# Tuning a minibinder against a PAAR domain-containing protein

The starting design is a 65-residue minibinder that sits against a patch of loops on a PAAR domain-containing protein from Betaproteobacteria. All structures and outcomes here are model predictions, not experimental results.

Target sequence: MAQRPVIRKGDTTSHGGVVVTGDETVVIFGQPMARVGDQVTCPRCNGTHVIVEGIETTGSDRKTALEGMKTSCGATLIASQRFYQLG

Starting design: MSEELLRKIKSLMREAFKERGLSASKFSIASAFDRRLEENGIHELEIEVNGFDLYNEVKDELLNQ

Here is the predicted structure of the unmutated complex.
Amino acid sequence: MAQRPVIRKGDTTSHGGVVVTGDETVVIFGQPMARVGDQVTCPRCNGTHVIVEGIETTGSDRKTALEGMKTSCGATLIASQRFYQLG
Amino acid sequence: MSEELLRKIKSLMREAFKERGLSASKFSIASAFDRRLEENGIHELEIEVNGFDLYNEVKDELLNQ
């Protein structure tokens, strides 16, 4: 199975945006892990943007965001850490 | 990565399990392990294995003792 790095608060998007919220109960190298519904900024797109893709993981009812997954404006998520991967 | 580095990071993962317990979530273990990497000056880029695979391997080894 393809494994992809876990996305965290502070990670960027292909549109130059930034993930600005995360799950504060799950911290990876000092930053909260990101999930579906977490907020992202987008310098190219108007409106409110959120992460819309994820995988199910134990311990949460919100899916976990991985590198390459999409935001509501069509941007893709880019991970800043590559050690912790899921798939 | 070197055999010495692999032994060291498995030792640090075992310490993380000792701190948090074998029943702790993989995210709780990861947090304790991340701190130990920092304290030992080990950068994650030196480690050529997936951290959750390392977690699973060490947990299995501890359960089979």

On the binder's helix 2, F27 rests against target V26 and M33, F33 against target F83, and L37 against target F29. Binder A30 touches target Y84 and hydrogen-bonds to it through its own backbone. Binder D34 lies against target F29 and Y84, hydrogen-bonding to Y84 and the F29 backbone.

In the following binder loop, E44 meets target F29 and F83, I47 leans on target F83, and N50 hydrogen-bonds to target Q3 and Q85. Helix 3 contributes G51, bonded backbone to backbone with target F83, and F52, which covers target Y84 and L86.

## Trial 1: G51Y

With G51Y, affinity for the target is predicted to fall sharply. Binder G51 brings its backbone close enough to hydrogen-bond with that of target F83, whereas the tyrosine variant cannot be placed reliably on the target. Such a close approach probably leaves no room for a ring.

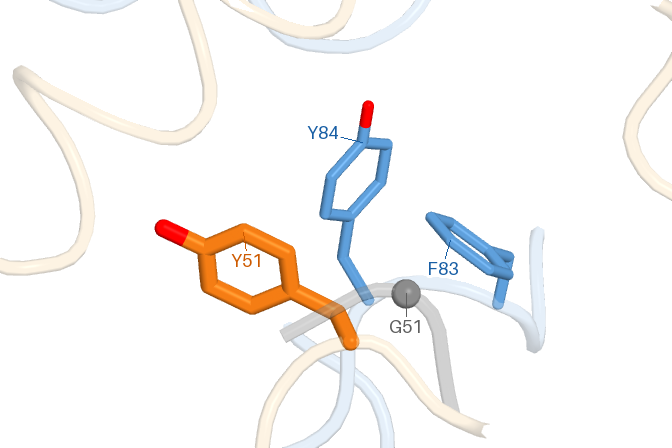
G51Y beside target F83 and Y84, with the old side chain gray, the new one orange and target residues blue. The close-ups each come from a single predicted structure, whose polar contacts are dashed; the text counts only contacts that most of the models share.

## Trial 2: S31E

In silico, the S31E variant's affinity improves over the starting design. Serine and glutamate both merely graze target V27, so the contacts don't explain the gain. Glutamate favors helices more than serine does and may steady helix 2. This variant becomes the working design.

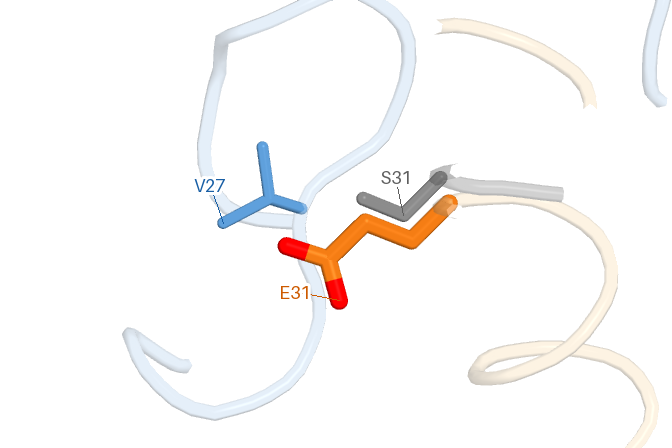
S31E next to target V27.

## Trial 3: K26P

For K26P, predicted binding to the target is lower. The binder's lysine brushes target L86, while proline brushes target T58 instead. Losing that light contact may matter, and proline, which has no backbone NH, may also disturb helix 2. The working design keeps K26.

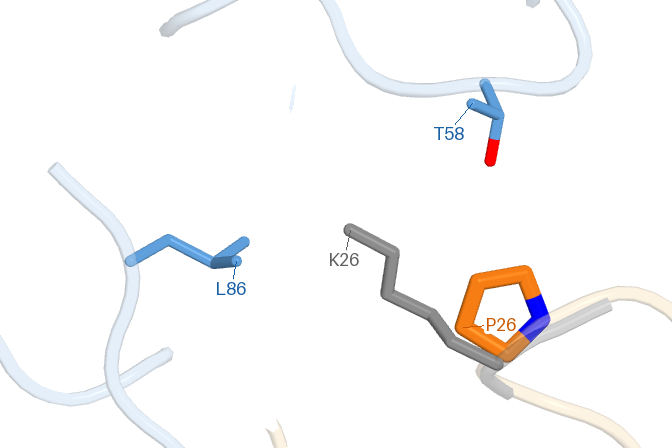
K26P with target T58 and L86.

## Trial 4: K26E

With K26E, affinity is expected to decrease. Glutamate also trades a faint contact with target L86 for one with target T58. Since glutamate is comfortable in helices, the likelier cost here is the lost L86 contact or the reversed charge. The mutation is dropped.

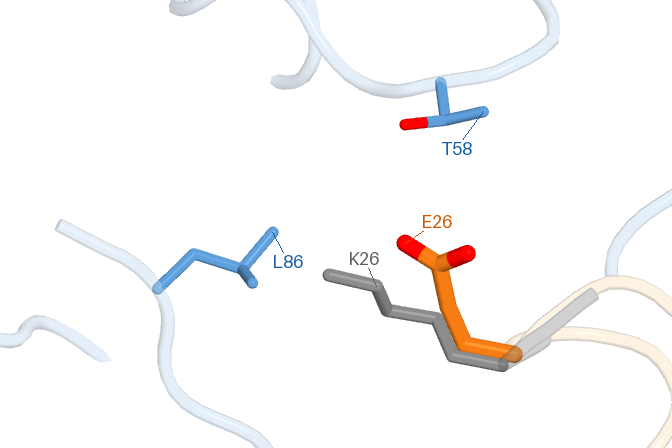
K26E with target T58 and L86.

## Trial 5: N50Q

In silico, the N50Q variant's affinity falls far below the working design's. In the binder's loop, asparagine hydrogen-bonds to target Q3 and the backbone of target Q85, and nestles against Q85 too. With glutamine, no trustworthy bound arrangement emerges. The same amide, one methylene farther out, probably overshoots its partners, and N50 stays.

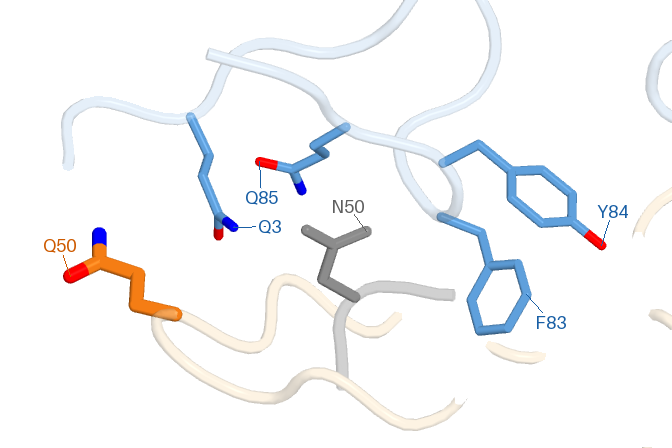
N50Q, overlaid on the working design's pose, with target Q3, F83, Y84 and Q85.

## Trial 6: G51M and F52I

For G51M with F52I, predicted binding is much lower. The original helix 3 pair supplies the backbone bond to target F83 and a ring against target Y84 and L86, while the variant's placement is uncertain. Methionine may crowd the backbone, and isoleucine may cover less surface, but their effects can't be separated. Neither is kept.

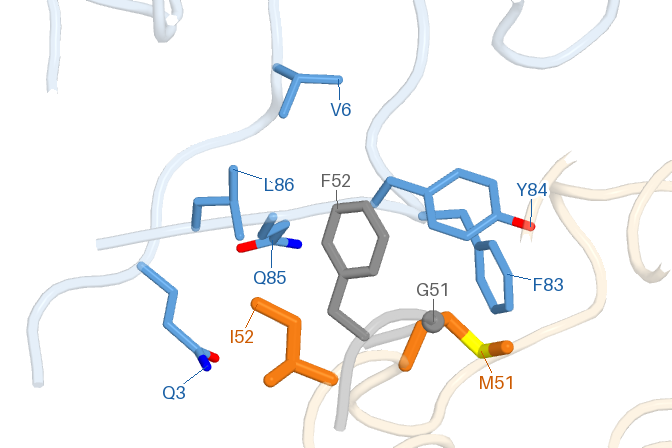
G51M and F52I, overlaid on the working design's pose, with target residues including F83, Y84 and L86.

## Trial 7: L45K

With L45K, affinity is predicted to increase. Neither residue at this binder loop position keeps a lasting contact with the target, so the interface offers no explanation. Lysine may simply suit a water-facing spot better than leucine does. L45K joins S31E in the working design.

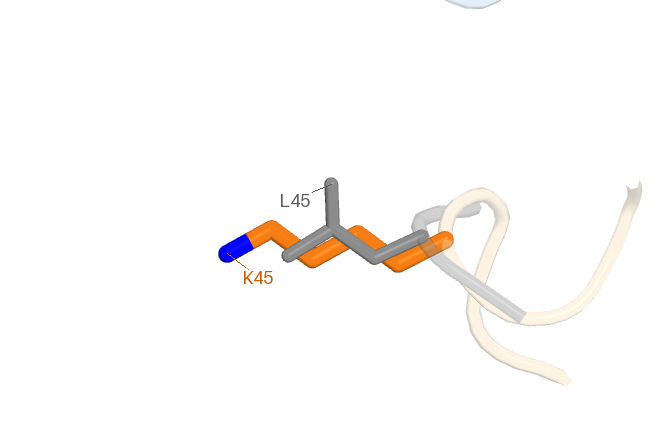
L45K, with no target residue near enough to draw.

## Trial 8: L37F and E44Q

In silico, affinity with L37F and E44Q declines steeply from the working design. Binder L37 and E44 both lie against target F29, with E44 also reaching target F83, but the variant has no convincing docked position. A bulkier ring could crowd F29, or the lost charge could matter. Both mutations are discarded with the cause unresolved.

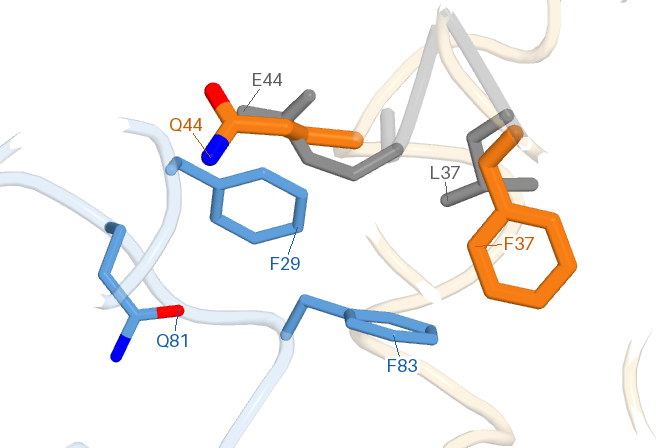
L37F and E44Q, overlaid on the working design's pose, with target F29, Q81 and F83.

## Trial 9: F27I and F33M

For F27I with F33M, computed binding is far lower. In the working design, F27 covers target V26, M33 and T57, and binder F33 meets target F83. With both rings replaced, the complex can't be modelled with confidence. Flat aromatic faces may suit these surfaces better than aliphatic chains, though either mutation could be responsible. Both phenylalanines stay.

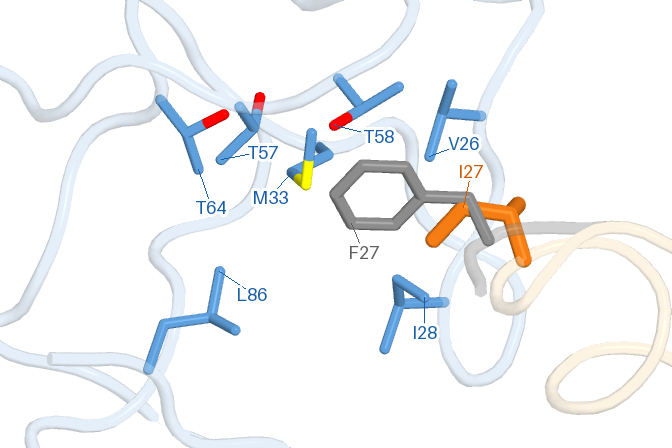
F27I among target residues including V26, M33 and T57.

## Trial 10: D34E

With D34E, affinity is expected to drop a long way. Glutamate preserves the aspartate's packing and its hydrogen bonds to target Y84 and the target F29 backbone. However, the bond from binder A30's backbone to target Y84 disappears. The longer side chain plausibly keeps its own partners by shifting helix 2 at a neighbor's expense. D34 is retained.

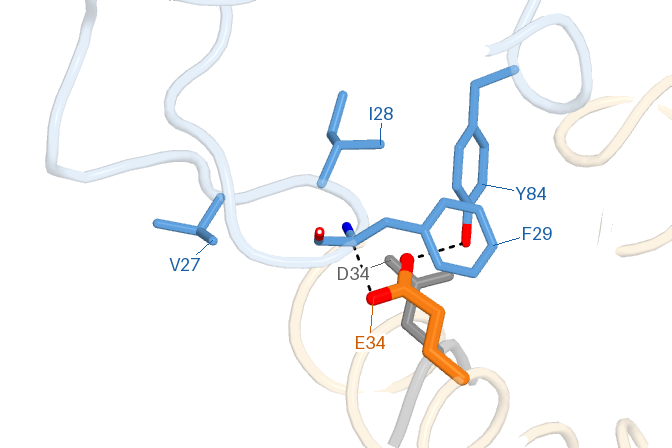
D34E with target V27, I28, F29 and Y84.

## Trial 11: E31G

In silico, the E31G variant's affinity declines relative to the working design. The glancing contact with target V27 is unchanged. Glutamate has now outperformed both serine and glycine, each a poorer helix former, which fits a role in stabilizing helix 2. E31 stays.

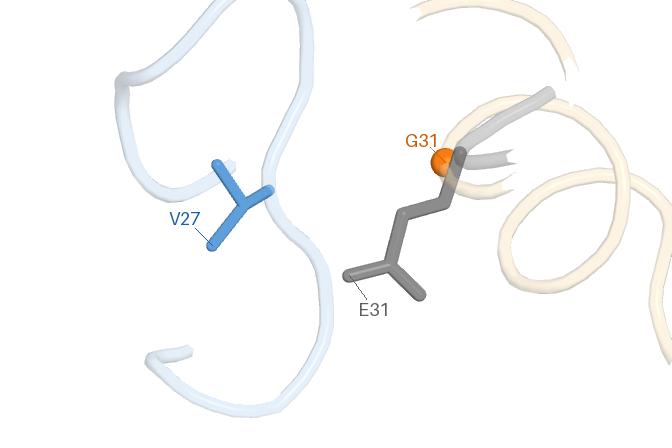
E31G next to target V27.

## Trial 12: K26E and E44H

For K26E with E44H, predicted binding is lower. Binder E26 gains a hydrogen bond to target T58 in place of lysine's light touch on target L86. Binder H44 still meets target F29 and F83, but binder L37 comes away from F29. The new bond apparently doesn't offset the costs, and the pair is set aside.

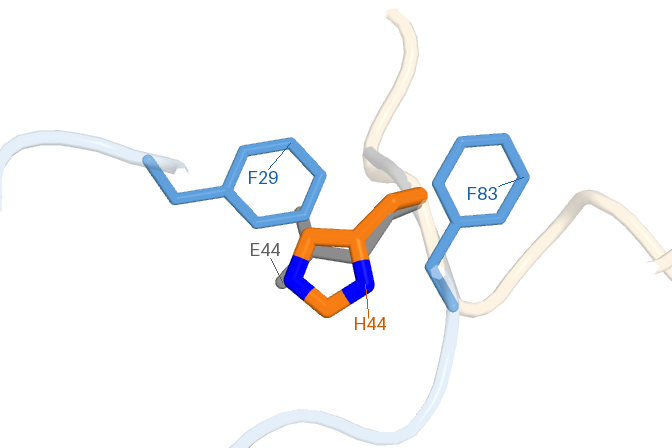
E44H in the double variant, with target F29 and F83.

## Trial 13: E44H

With E44H alone, affinity is predicted to stay about the same. Like glutamate, histidine lies against target F29 and F83, and binder L37 again loses F29. That loss seems tolerable here, pointing to K26E as the liability in the previous trial. The working design keeps E44.

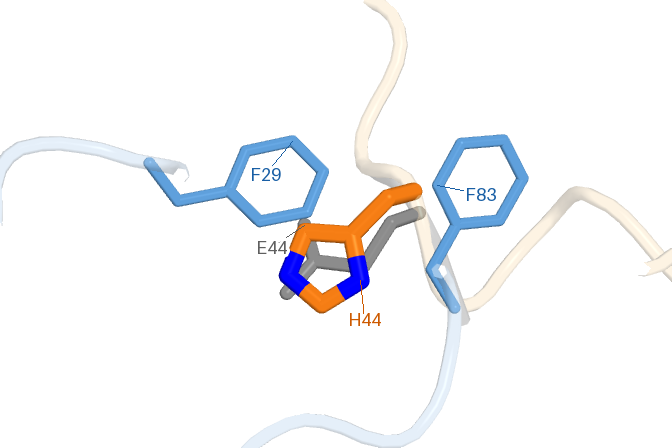
E44H alone, with target F29 and F83.

## Trial 14: H43D and V49I

In silico, affinity with H43D and V49I improves over the working design. In the binder's loop, position 43 has no persistent target contact before or after, and isoleucine at 49 only skims target F83, as valine does. The contacts don't account for the gain, and neither mutation can be credited alone. Both are carried forward.

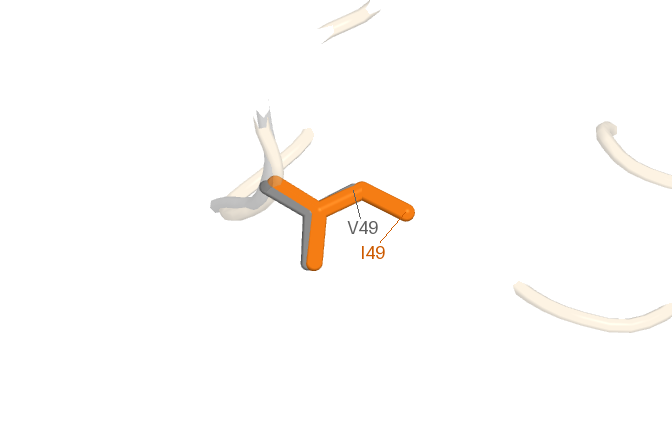
V49I, with no target residue near enough to draw.

## Trial 15: E44K

For E44K, modelled binding is much lower. Lysine holds on to target F29 but loses target F83, which both glutamate and histidine reach. Spanning the two rings may be this position's main job, although the charge reversal could also contribute. E44 remains.

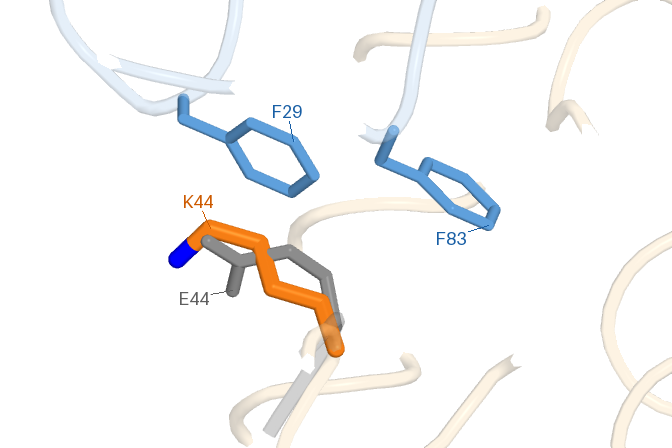
E44K with target F29 and F83.

## Trial 16: K26R

With K26R, affinity is expected to hold roughly steady. Arginine settles against target L86, which lysine only grazes, but the fuller contact brings no clear benefit. Given the proline and glutamate results, a long, positive side chain seems to suit this spot. The working design is unchanged.

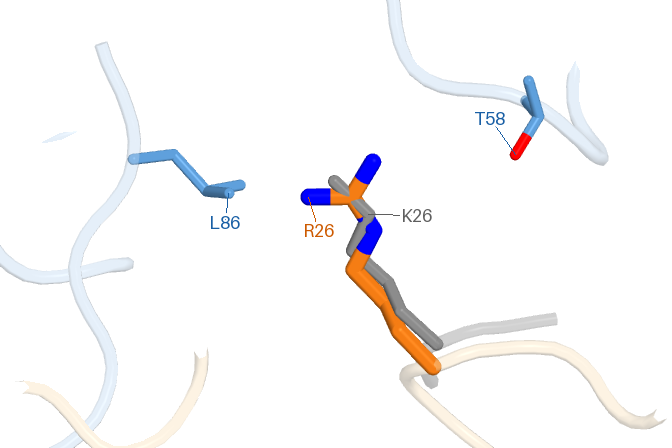
K26R with target T58 and L86.

## The resulting design

The best design carries S31E, H43D, L45K and V49I. Its predicted binding is far better than the starting design's, and its interface is modelled with confidence.

Final sequence: MSEELLRKIKSLMREAFKERGLSASKFSIAEAFDRRLEENGIDEKEIEINGFDLYNEVKDELLNQ

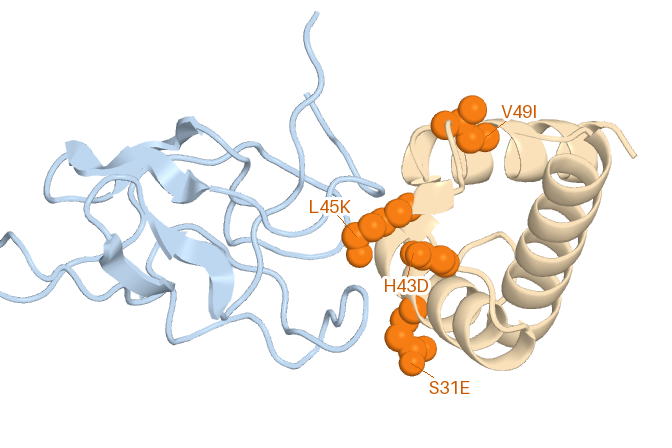
The final complex, with the target pale blue, the binder pale orange and side chains that differ from the start as orange spheres.

## What this target wants

The predictions favor a binder that combines closely spaced hydrogen bonds with packing around target F29, F83 and Y84. On the binder, that means aspartate at 34, asparagine at 50 and glycine at 51. Avoid lengthening the first two, even by one methylene, or adding bulk at the third.

They also favor keeping binder F27, F33, L37 and F52 against the target's hydrophobic loop residues, though these were only mutated in pairs. Binder position 44 does best with glutamate or histidine spanning target F29 and F83, and poorly with lysine. Position 26 prefers lysine or arginine to proline or glutamate.

The predicted gains all come from the rim of the interface or beyond it. Leave the central contacts intact, and pair them with a helix-friendly glutamate at binder 31, lysine at 45, and D43 together with I49.